The target is a bacterial RNA methyltransferase, possibly a single domain of it.

Target sequence: MSYDESLASRVREILSSVAGFSEKKMFGGLCFLIHGNMCCGVLQDELVLRLDPKRAQALLSGPHTRPMDFTGRPMKGFVFVEAGGLATDRQLRDRVSMAREFAQSLPRKTGNKLPPRRSTTPPTKRRRA

Starting antibody Fv, numbered sequentially along each chain (residues marked HC or LC belong to its heavy or light chain, unmarked ones to the target): VH: QVQLQESGAEVMKPGASVKISCKATGYSYEWTLDEWVKQRPGHGLEWIGEIIPFVGDTYYNEKFKGKATFTADTSSNTAYMQLSSLTSEDSAVYYCARLTLKGEYWGQGTTLTVSS VL: DIELTQSPATLSVTPGDSVSLSCRASQSVGSLLHWYQQKSHESPRLLIKYVSESMSGIPSRFSGSGSGTDFTLSINSVETEDFGMYFCQQSNDEPLTFGGGTKLEIK

Predicted complex (target, then binder):
């Protein structure tokens, strides 16, 4: 299993100058981080976005998107974008910018706190010790 | 095929701590959600909580906060659950489950016996 | 916590019989209701997610239905390999909870 290196390069081009940018190679994919928080990733030919749950929900009502679901566990705030939604540089930049904004709004990673995955309550962002 | 191997059965004294491992083999996805479940006769199946290795976040059933601690080592494809301050109520079979984007896999179970 | 009540506690049947297992939630779980099988001395196995979506490799004789608070697992023409425990599980609210199970046994 591998990921689309061309898509990864396009994302990197958008994010590489952002403060706190880093990459983590993962089995079957590539994860992009900002100050240690996942921003987005590439899995096969799709883009994974980490977003505010309300924005993720809004995006999921549109085309070329689907929720990140683990056999009956939908992960709020996570959206897959199919290749058809990434064809132009504008489409890609718009998606990546949403994820960048969300990742930049998170506390620098020194403690990990996410809202419950199965709750309808949006995740709470806050500084953690 | 993904297969999950849990660490072997444990016999422990009250007040001790134990760390149960759950190693995935076959091939691995780091894009997983790992869950832990307790099973005792007469108490059915209890969800202890979960860890999301690719973001490192954990979620606990309130009943198990302070009792269970989850960690994961994505480089070795292994999830861990530590149980602290053991009592006889912690005697059970403990399962790990790895939820992927395509399928769900369960370990064989780890029998924990806590006796004085 | 959402309580899932399964009935009956035990079903005694002959291979070839068709059966229905009930799961009732104390409050609505929408469609976030799943069915697991656990045979003697084995780990649980996910059969059906989201009420009615069969997992890969699950025989077509297994089907699920229901919504909100009332759910059913149906097994058409039970085979000897089907005997064991069946649990419903909800993922709508944390903590995730399981039903108490229905034991399917040979008559």
């Amino acid at each position: 299993m591998s990921y689309d290196e061309s898509l990864a390069s396009r994302v990197r081009e958008i994010l590489s100058s952002v403060a706190g940018f880093s990459e983590k190679k993962m089995f079957g994919g590539l994860c992009f981080l900002i100050h240690g928080n996942m921003c987005c990733g590439v899995l096969q030919d799709e883009l994974v976005l980490r977003l505010d749950p309300k924005r993720a929900q809004a995006l999921l009502s549109g085309p070329h998107t689907r929720p990140m679901d683990f056999t009956g566990r939908p992960m709020k705030g996570f959206v897959f974008v199919e290749a058809g939604g990434l064809a132009t540089d504008r489409q890609l930049r718009d998606r990546v910018s949403m994820a960048r904004e969300f990742a930049q709004s998170l506390p620098r990673k020194t403690g990990n706190k996410l809202p419950p995955r199965r709750s309808t309550t949006p995740p709470t962002k806050r500084r953690r010790a | 095929q993904v297969q999950l191997q849990e660490s072997g059965a444990e016999v422990m004294k009250p007040g001790a701590s134990v760390k149960i491992s759950c190693k995935a083999t076959g091939y691995s996805y780091e894009w997983t959600l790992d869950e832990w479940v307790k099973q005792r006769p007469g108490h059915g199946l209890e969800w202890i909580g979960e860890i999301i290795p690719f973001v490192g976040d954990t979620y606990y059933n309130e009943k198990f906060k302070g009792k269970a601690t989850f960690t994961a080592d994505t480089s070795s494809n292994t999830a861990y659950m530590q149980l602290s301050s053991l009592t006889s109520e912690d005697s059970a079979v403990y399962y790990c489950a790895r939820l992927t984007l395509k399928g769900e896999y369960w370990g064989q179970g780890t029998t924990l016996t806590v006796s004085s | 916590d959402i309580e899932l009540t399964q009935s009956p506690a035990t079903l005694s049947v002959t291979p070839g019989d068709s059966v229905s297992l009930s799961c009732r939630a104390s409050q609505s779980v929408g469609s976030l209701l799943h069915w697991y099988q656990q045979k003697s001395h084995e780990s649980p196995r996910l059969l059906i997610k989201y009420v009615s979506e069969s997992m890969s490799g699950i025989p077509s004789r297994f089907s699920g239905s229901g919504s909100g608070t009332d759910f059913t697992l149906s097994i058409n023409s039970v085979e000897t390999e089907d005997f064991g425990m069946y649990f419903c599980q909800q993922s709508n609210d944390e903590p995730l909870t399981f039903g108490g199970g229905t034991k399917l046994e040979i008559k």

All structures and binding outcomes here are computed predictions, and none comes from an assay.

## Mutant 1

With aspartate in place of HC Ile52 (CDR-H2) and glutamate in place of HC Leu101 (CDR-H3), predicted affinity is far lower. The isoleucine lay against Met75, and the leucine against Met68, Phe70 and Phe80. The mutant cannot be placed reliably on the target, probably because these oily surfaces offer nothing to offset burying a charge.

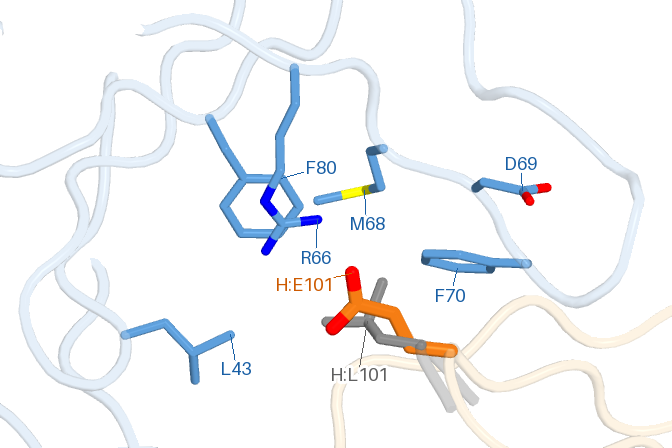
Glutamate in place of HC Leu101 near Met68, Phe70 and Phe80, with the old side chain gray, the new one orange and target residues blue. Only one of the repeated predictions is pictured each time, with dashes for its possible hydrogen bonds; the description keeps to bonds found in a majority of the models.

## Mutant 2

Isoleucine in place of HC Leu33 (CDR-H1) and tyrosine in place of LC Asn92 (CDR-L3) bring computed binding down. The isoleucine keeps Phe70 but trades Arg73 for Met75, perhaps because it branches closer to the backbone. The tyrosine only grazes Arg127 and Arg128, and LC Leu32 leaves Pro74.

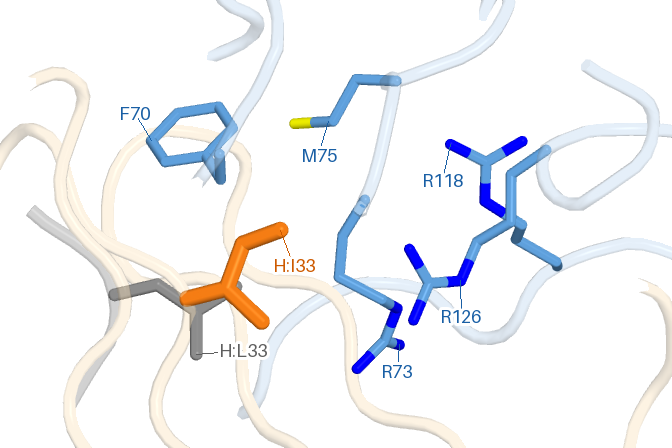
Isoleucine in place of HC Leu33, with Phe70, Arg73 and Met75.

## Mutant 3

This mutant has valine in place of HC Leu33, tryptophan in place of HC Leu101, glycine in place of HC Glu104 (CDR-H3) and tyrosine in place of framework LC Lys49. Computed binding goes down sharply. The last two edits remove contacts with Thr71, including a hydrogen bond, while the tryptophan swaps Met68 for Leu43. The antibody shifts, and the valine, HC Leu99 and LC Gln89 all lose Arg73, suggesting a loosened hold on that loop.

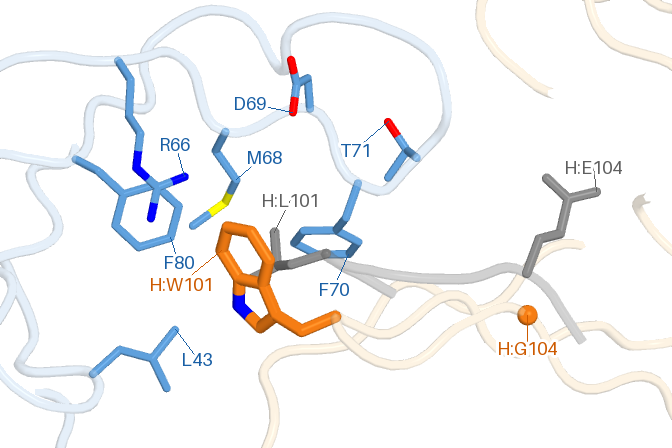
Tryptophan in place of HC Leu101 and glycine in place of HC Glu104, with Leu43, Phe70, Thr71 and Phe80.

## Mutant 4

With asparagine in place of HC Tyr29 (CDR-H1) and isoleucine in place of HC Val55 (CDR-H2), predicted affinity is higher. The asparagine, like the tyrosine, only brushes the Phe27 loop. The isoleucine retains Phe78 and a backbone hydrogen bond to Lys109 but loses Met38, so the edited residues explain little. The benefit may be indirect: HC Glu30 gains a backbone bond with Phe27, and HC Trp31 reaches Val48. This mutant becomes the baseline.

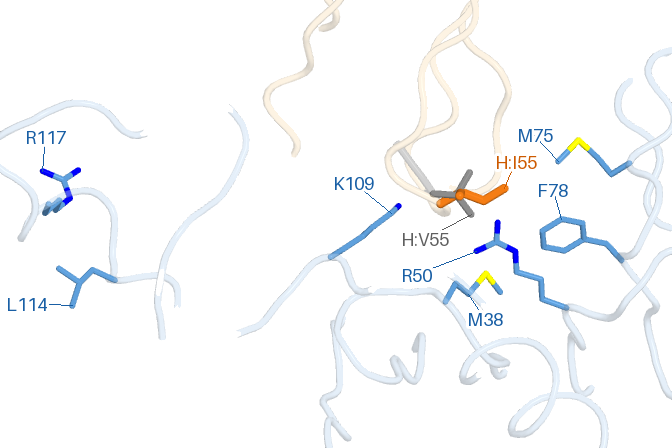
Isoleucine in place of HC Val55, with Met38, Phe78 and Lys109.

## Mutant 5

Histidine in place of HC Phe54 (CDR-H2) and glutamine in place of HC Glu104 lower predicted affinity. The phenylalanine sat among Met26, Met38, Met68, Phe70, Met75 and Phe78. In a shifted pose, the more polar histidine keeps only Met26 and adds a backbone bond to Lys24. The glutamine still bonds to Thr71, so lost hydrophobic packing is the likelier cause.

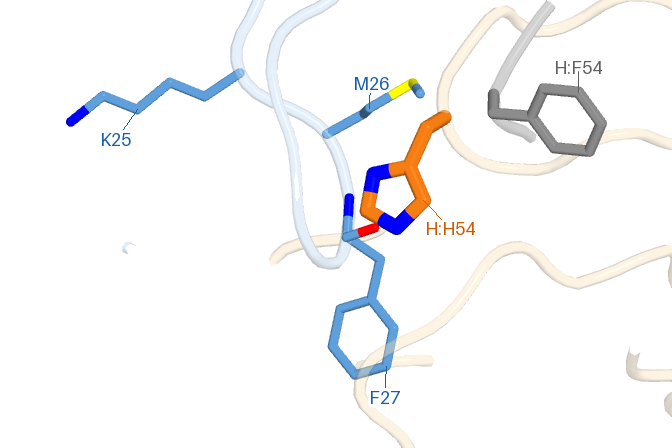
Histidine in place of HC Phe54 near Met26 and Phe27, with the old binder overlaid on the new pose.

## Mutant 6

With methionine in place of HC Trp31 (CDR-H1) and valine in place of HC Thr100 (CDR-H3), computed binding goes down steeply. The broad indole covered Gly29, Cys31, Met38, Leu43 and Val48, whereas the slimmer methionine reaches only Phe70. The valine forms backbone bonds with Thr71, which the threonine only skimmed, but these apparently cannot make up for the vacated surface.

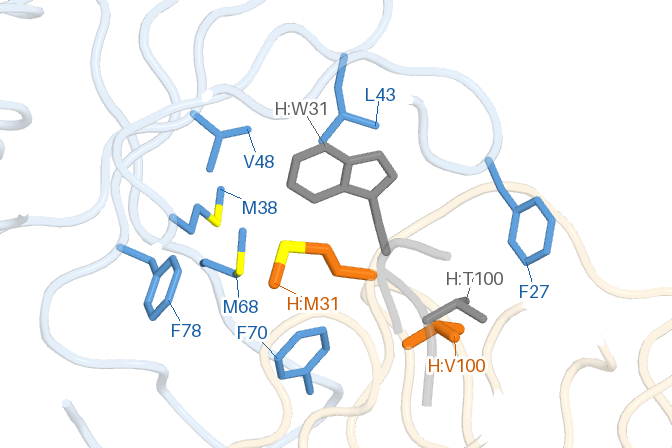
Methionine in place of HC Trp31 and valine in place of HC Thr100, with Met38, Leu43, Val48 and Phe70.

## Mutant 7

Threonine in place of HC Ser28 and aspartate in place of HC Glu30, both in CDR-H1, leave predicted affinity essentially unchanged. The threonine stays at the fringe of Phe27. The shorter acid preserves the packing on Met26 and Phe27 and the bonds to the Phe27 backbone. Neither edit is kept.

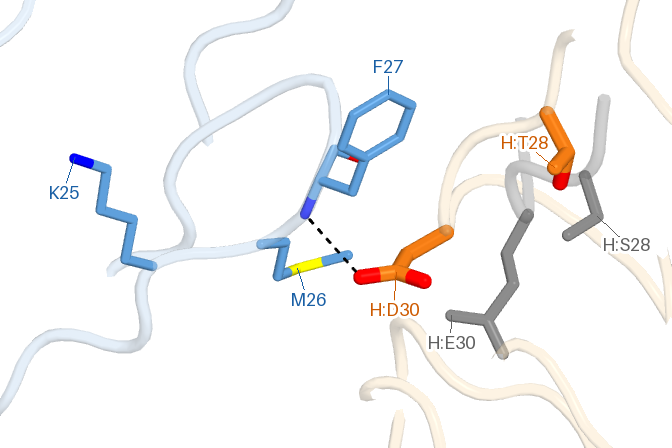
Aspartate in place of HC Glu30 and threonine in place of HC Ser28, with Met26 and Phe27.

## Mutant 8

Glutamine in place of HC Glu35 (CDR-H1) and arginine in place of HC Thr100 give lower predicted affinity. The neutral amide cannot maintain the salt bridge to Arg73, and HC Glu50 takes it up as the antibody moves. The new arginine bonds to Thr71 through its backbone, but HC Glu30 loses its bonds to Phe27. The displaced charge pairing plausibly contributes.

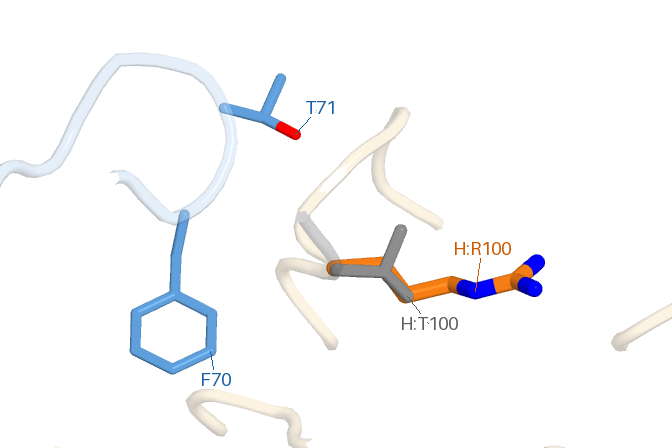
Arginine in place of HC Thr100, with Phe70 and Thr71.

## Mutant 9

The edits are glutamate in place of HC Ile52, methionine in place of HC Thr100 and, in CDR-L3, glycine in place of LC Ser91 and tyrosine in place of LC Leu96. Computed binding goes down. The glycine gives up a hydrogen bond to Gly72 and packing on Arg73, and the glutamate finds no partner. The tyrosine keeps Arg73 and adds Arg126, and the methionine makes backbone bonds with Thr71. The pose shifts, and no single edit can be blamed.

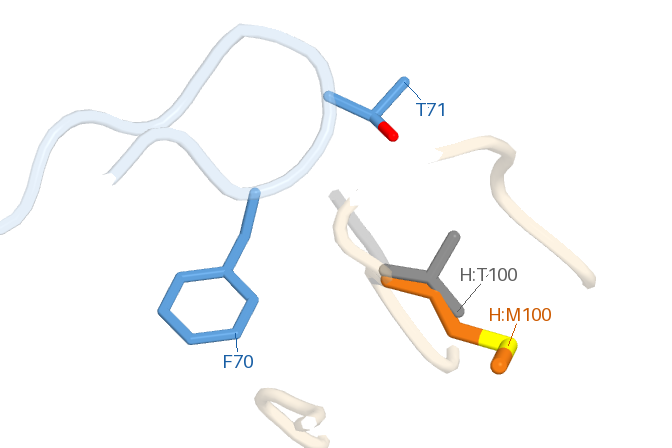
Methionine in place of HC Thr100, with Phe70 and Thr71.

## Mutant 10

With serine in place of HC Thr32 (CDR-H1) and asparagine in place of HC Thr100, computed binding holds about level. The serine remains marginal to Phe70. Backbone bonds to Thr71 appear while those from HC Glu30 to Phe27 disappear, possibly an even trade. The baseline stays.

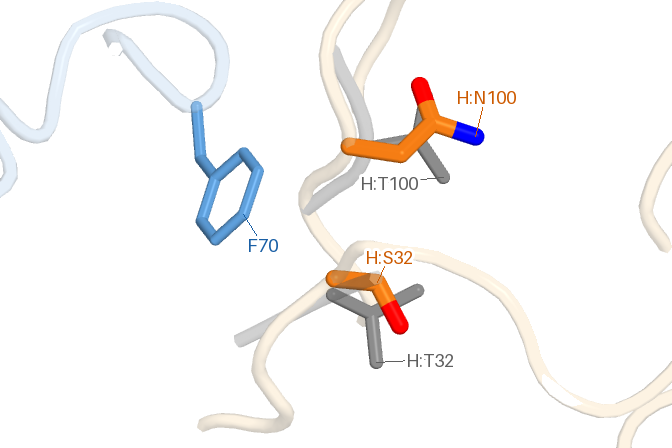
Asparagine in place of HC Thr100 and serine in place of HC Thr32 near Phe70, with the old binder overlaid on the new pose.

## Mutant 11

Tyrosine in place of HC Gly103 (CDR-H3) and arginine in place of LC Lys49 reduce predicted affinity. The tyrosine hardly meets Thr71, and the arginine rests on it as the lysine did. These contacts do not explain the decline, although HC Glu30 also loses its bonds to Phe27.

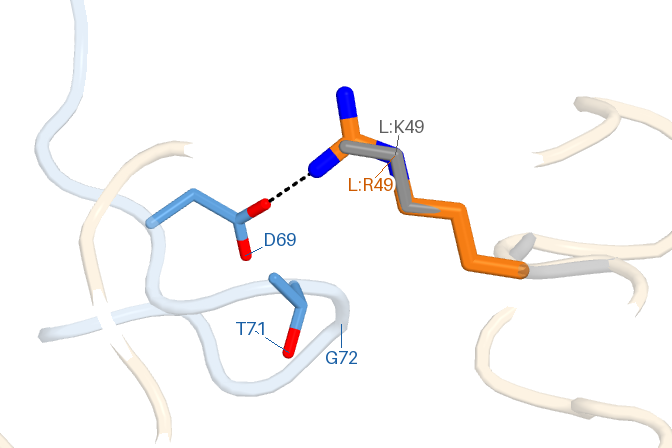
Arginine in place of LC Lys49 near Asp69, Thr71 and Gly72, with the old binder overlaid on the new pose.

## Mutant 12

This mutant combines glutamine in place of HC Glu35, threonine in place of HC Lys102 (CDR-H3), lysine in place of HC Glu104 and serine in place of LC Tyr50 (CDR-L2). Predicted affinity is much lower. The threonine stays peripheral, but the other edits remove the salt bridge to Arg73 and hydrogen bonds to Thr71 and Asp69. Serine also lacks the ring that covered Asp69 and Gly72. Losing these anchors together probably accounts for the drop and the altered pose.

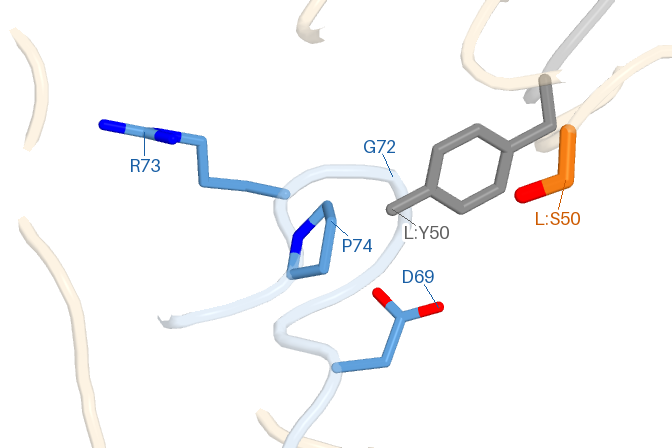
Serine in place of LC Tyr50, with Asp69, Gly72 and Arg73.

## Mutant 13

With glutamine in place of HC Glu30, asparagine in place of HC Phe54 and, in CDR-L3, lysine in place of LC Gln89 and isoleucine in place of LC Leu96, computed binding goes down. The pose changes, the glutamine loses the bonds to Phe27, and the asparagine retains only Met26 from the hydrophobic cluster. The isoleucine still meets Arg73, but the lysine drops the hydrogen bond to it, perhaps through repulsion between like charges.

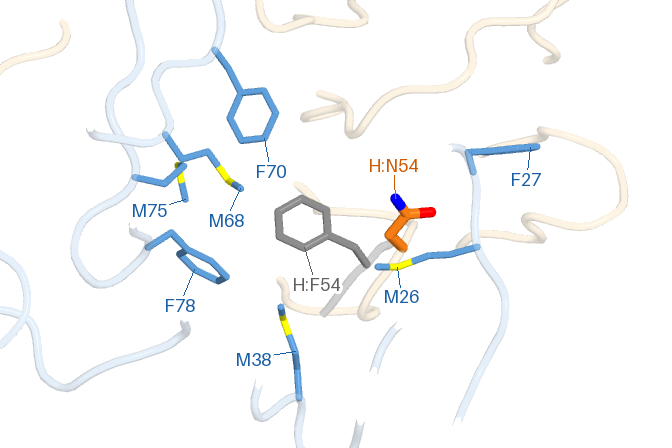
Asparagine in place of HC Phe54, with Met26, Met38, Phe70 and Phe78.

## Mutant 14

Phenylalanine in place of HC Glu30 and tryptophan in place of HC Leu33 make predicted affinity far lower. The phenylalanine keeps Met26 and a backbone bond with Phe27 but has no polar side chain to supply the other bond. The tryptophan meets Phe70, Arg73 and Met75, as the leucine did, while LC His34 loses its bond to Gly72. Crowding is possible, but the contacts alone do not explain so large a fall.

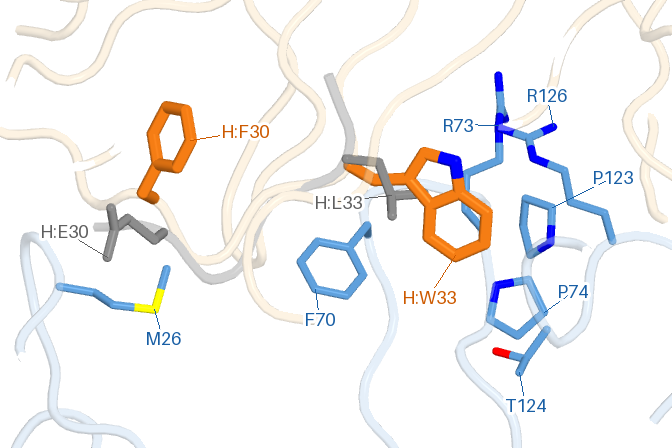
Tryptophan in place of HC Leu33 and phenylalanine in place of HC Glu30 near Met26, Phe70 and Arg73, with the old binder overlaid on the new pose.

## Mutant 15

The edits are isoleucine in place of HC Asn29, glutamine in place of HC Leu33, tyrosine in place of HC Phe54 and threonine in place of LC Ser91. Computed binding goes down a long way. In a displaced pose, the isoleucine makes no lasting contact, the glutamine keeps only Phe70, and the threonine leaves Gly72 and Arg73 for Arg128. The tyrosine merely grazes Met26, hinting that even a hydroxyl may be unwelcome in the hydrophobic cluster.

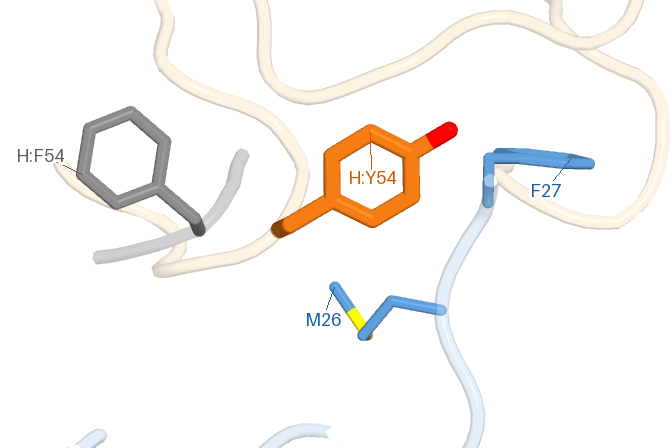
Tyrosine in place of HC Phe54 near Met26 and Phe27, with the old binder overlaid on the new pose.

## Mutant 16

With aspartate in place of HC Gly56 (CDR-H2) and, in CDR-H3, tyrosine in place of HC Leu99, phenylalanine in place of HC Leu101 and serine in place of HC Gly103, computed binding goes up. The tyrosine extends packing from Arg73 to Phe70 and Thr71, and hydrogen bonds to Arg73. The phenylalanine adds Leu43 and Met68 to Phe70 and Phe80. The aspartate and serine turn glancing contacts into backbone bonds with Lys109 and Thr71, respectively. Fuller packing and new bonds probably outweigh a lost backbone bond with Phe27, though the edits share the credit. All four are kept.

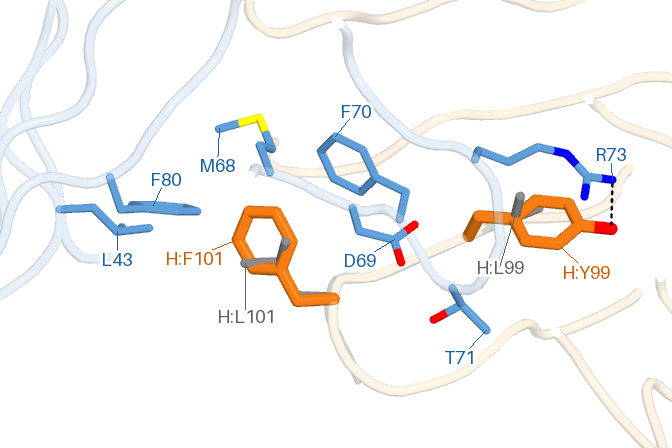
Phenylalanine in place of HC Leu101 and tyrosine in place of HC Leu99 near Leu43, Met68, Phe70, Arg73 and Phe80, with the old binder overlaid on the new pose.

## What the predictions favor

The best design carries the edits of mutants 4 and 16, with a confidently modelled interface and higher predicted affinity than the start.

Final sequence: VH: QVQLQESGAEVMKPGASVKISCKATGYSNEWTLDEWVKQRPGHGLEWIGEIIPFIDDTYYNEKFKGKATFTADTSSNTAYMQLSSLTSEDSAVYYCARYTFKSEYWGQGTTLTVSS VL: DIELTQSPATLSVTPGDSVSLSCRASQSVGSLLHWYQQKSHESPRLLIKYVSESMSGIPSRFSGSGSGTDFTLSINSVETEDFGMYFCQQSNDEPLTFGGGTKLEIK

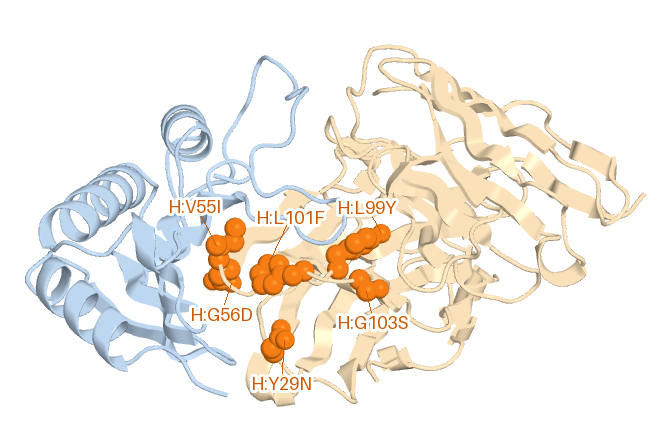
The final complex, with the target pale blue, the binder pale orange and side chains that differ from the start as orange spheres.

The predictions favor large nonpolar side chains over the target's patch of Met38, Leu43, Met68, Phe70, Phe78 and Phe80. HC Trp31, HC Phe54 and HC Phe101 cover it, flanked by HC Leu33, HC Ile52 and HC Ile55.

The loop from Asp69 to Arg73 calls for polar partners. Arg73 pairs with acidic HC Glu35 and hydrogen bonds with HC Tyr99, LC Tyr36 and LC Gln89. LC Tyr50 holds Asp69, LC Ser91 bonds to Gly72, and the CDR-H3 backbone bonds to Thr71. At the rim, acids such as HC Asp57, HC Glu50 and LC Glu94 meet Arg50, Lys109, Arg126 and Arg128, although no mutant tests these salt bridges directly.

Because the edits come in groups, the cautions are inferences. The predictions disfavor charged or polar groups on the hydrophobic patch, shrinking HC Trp31, replacing HC Leu33, and stripping away partners of Asp69 to Arg73. Bulk alone is no guarantee, since both mutants that introduce tryptophan have far lower predicted affinity.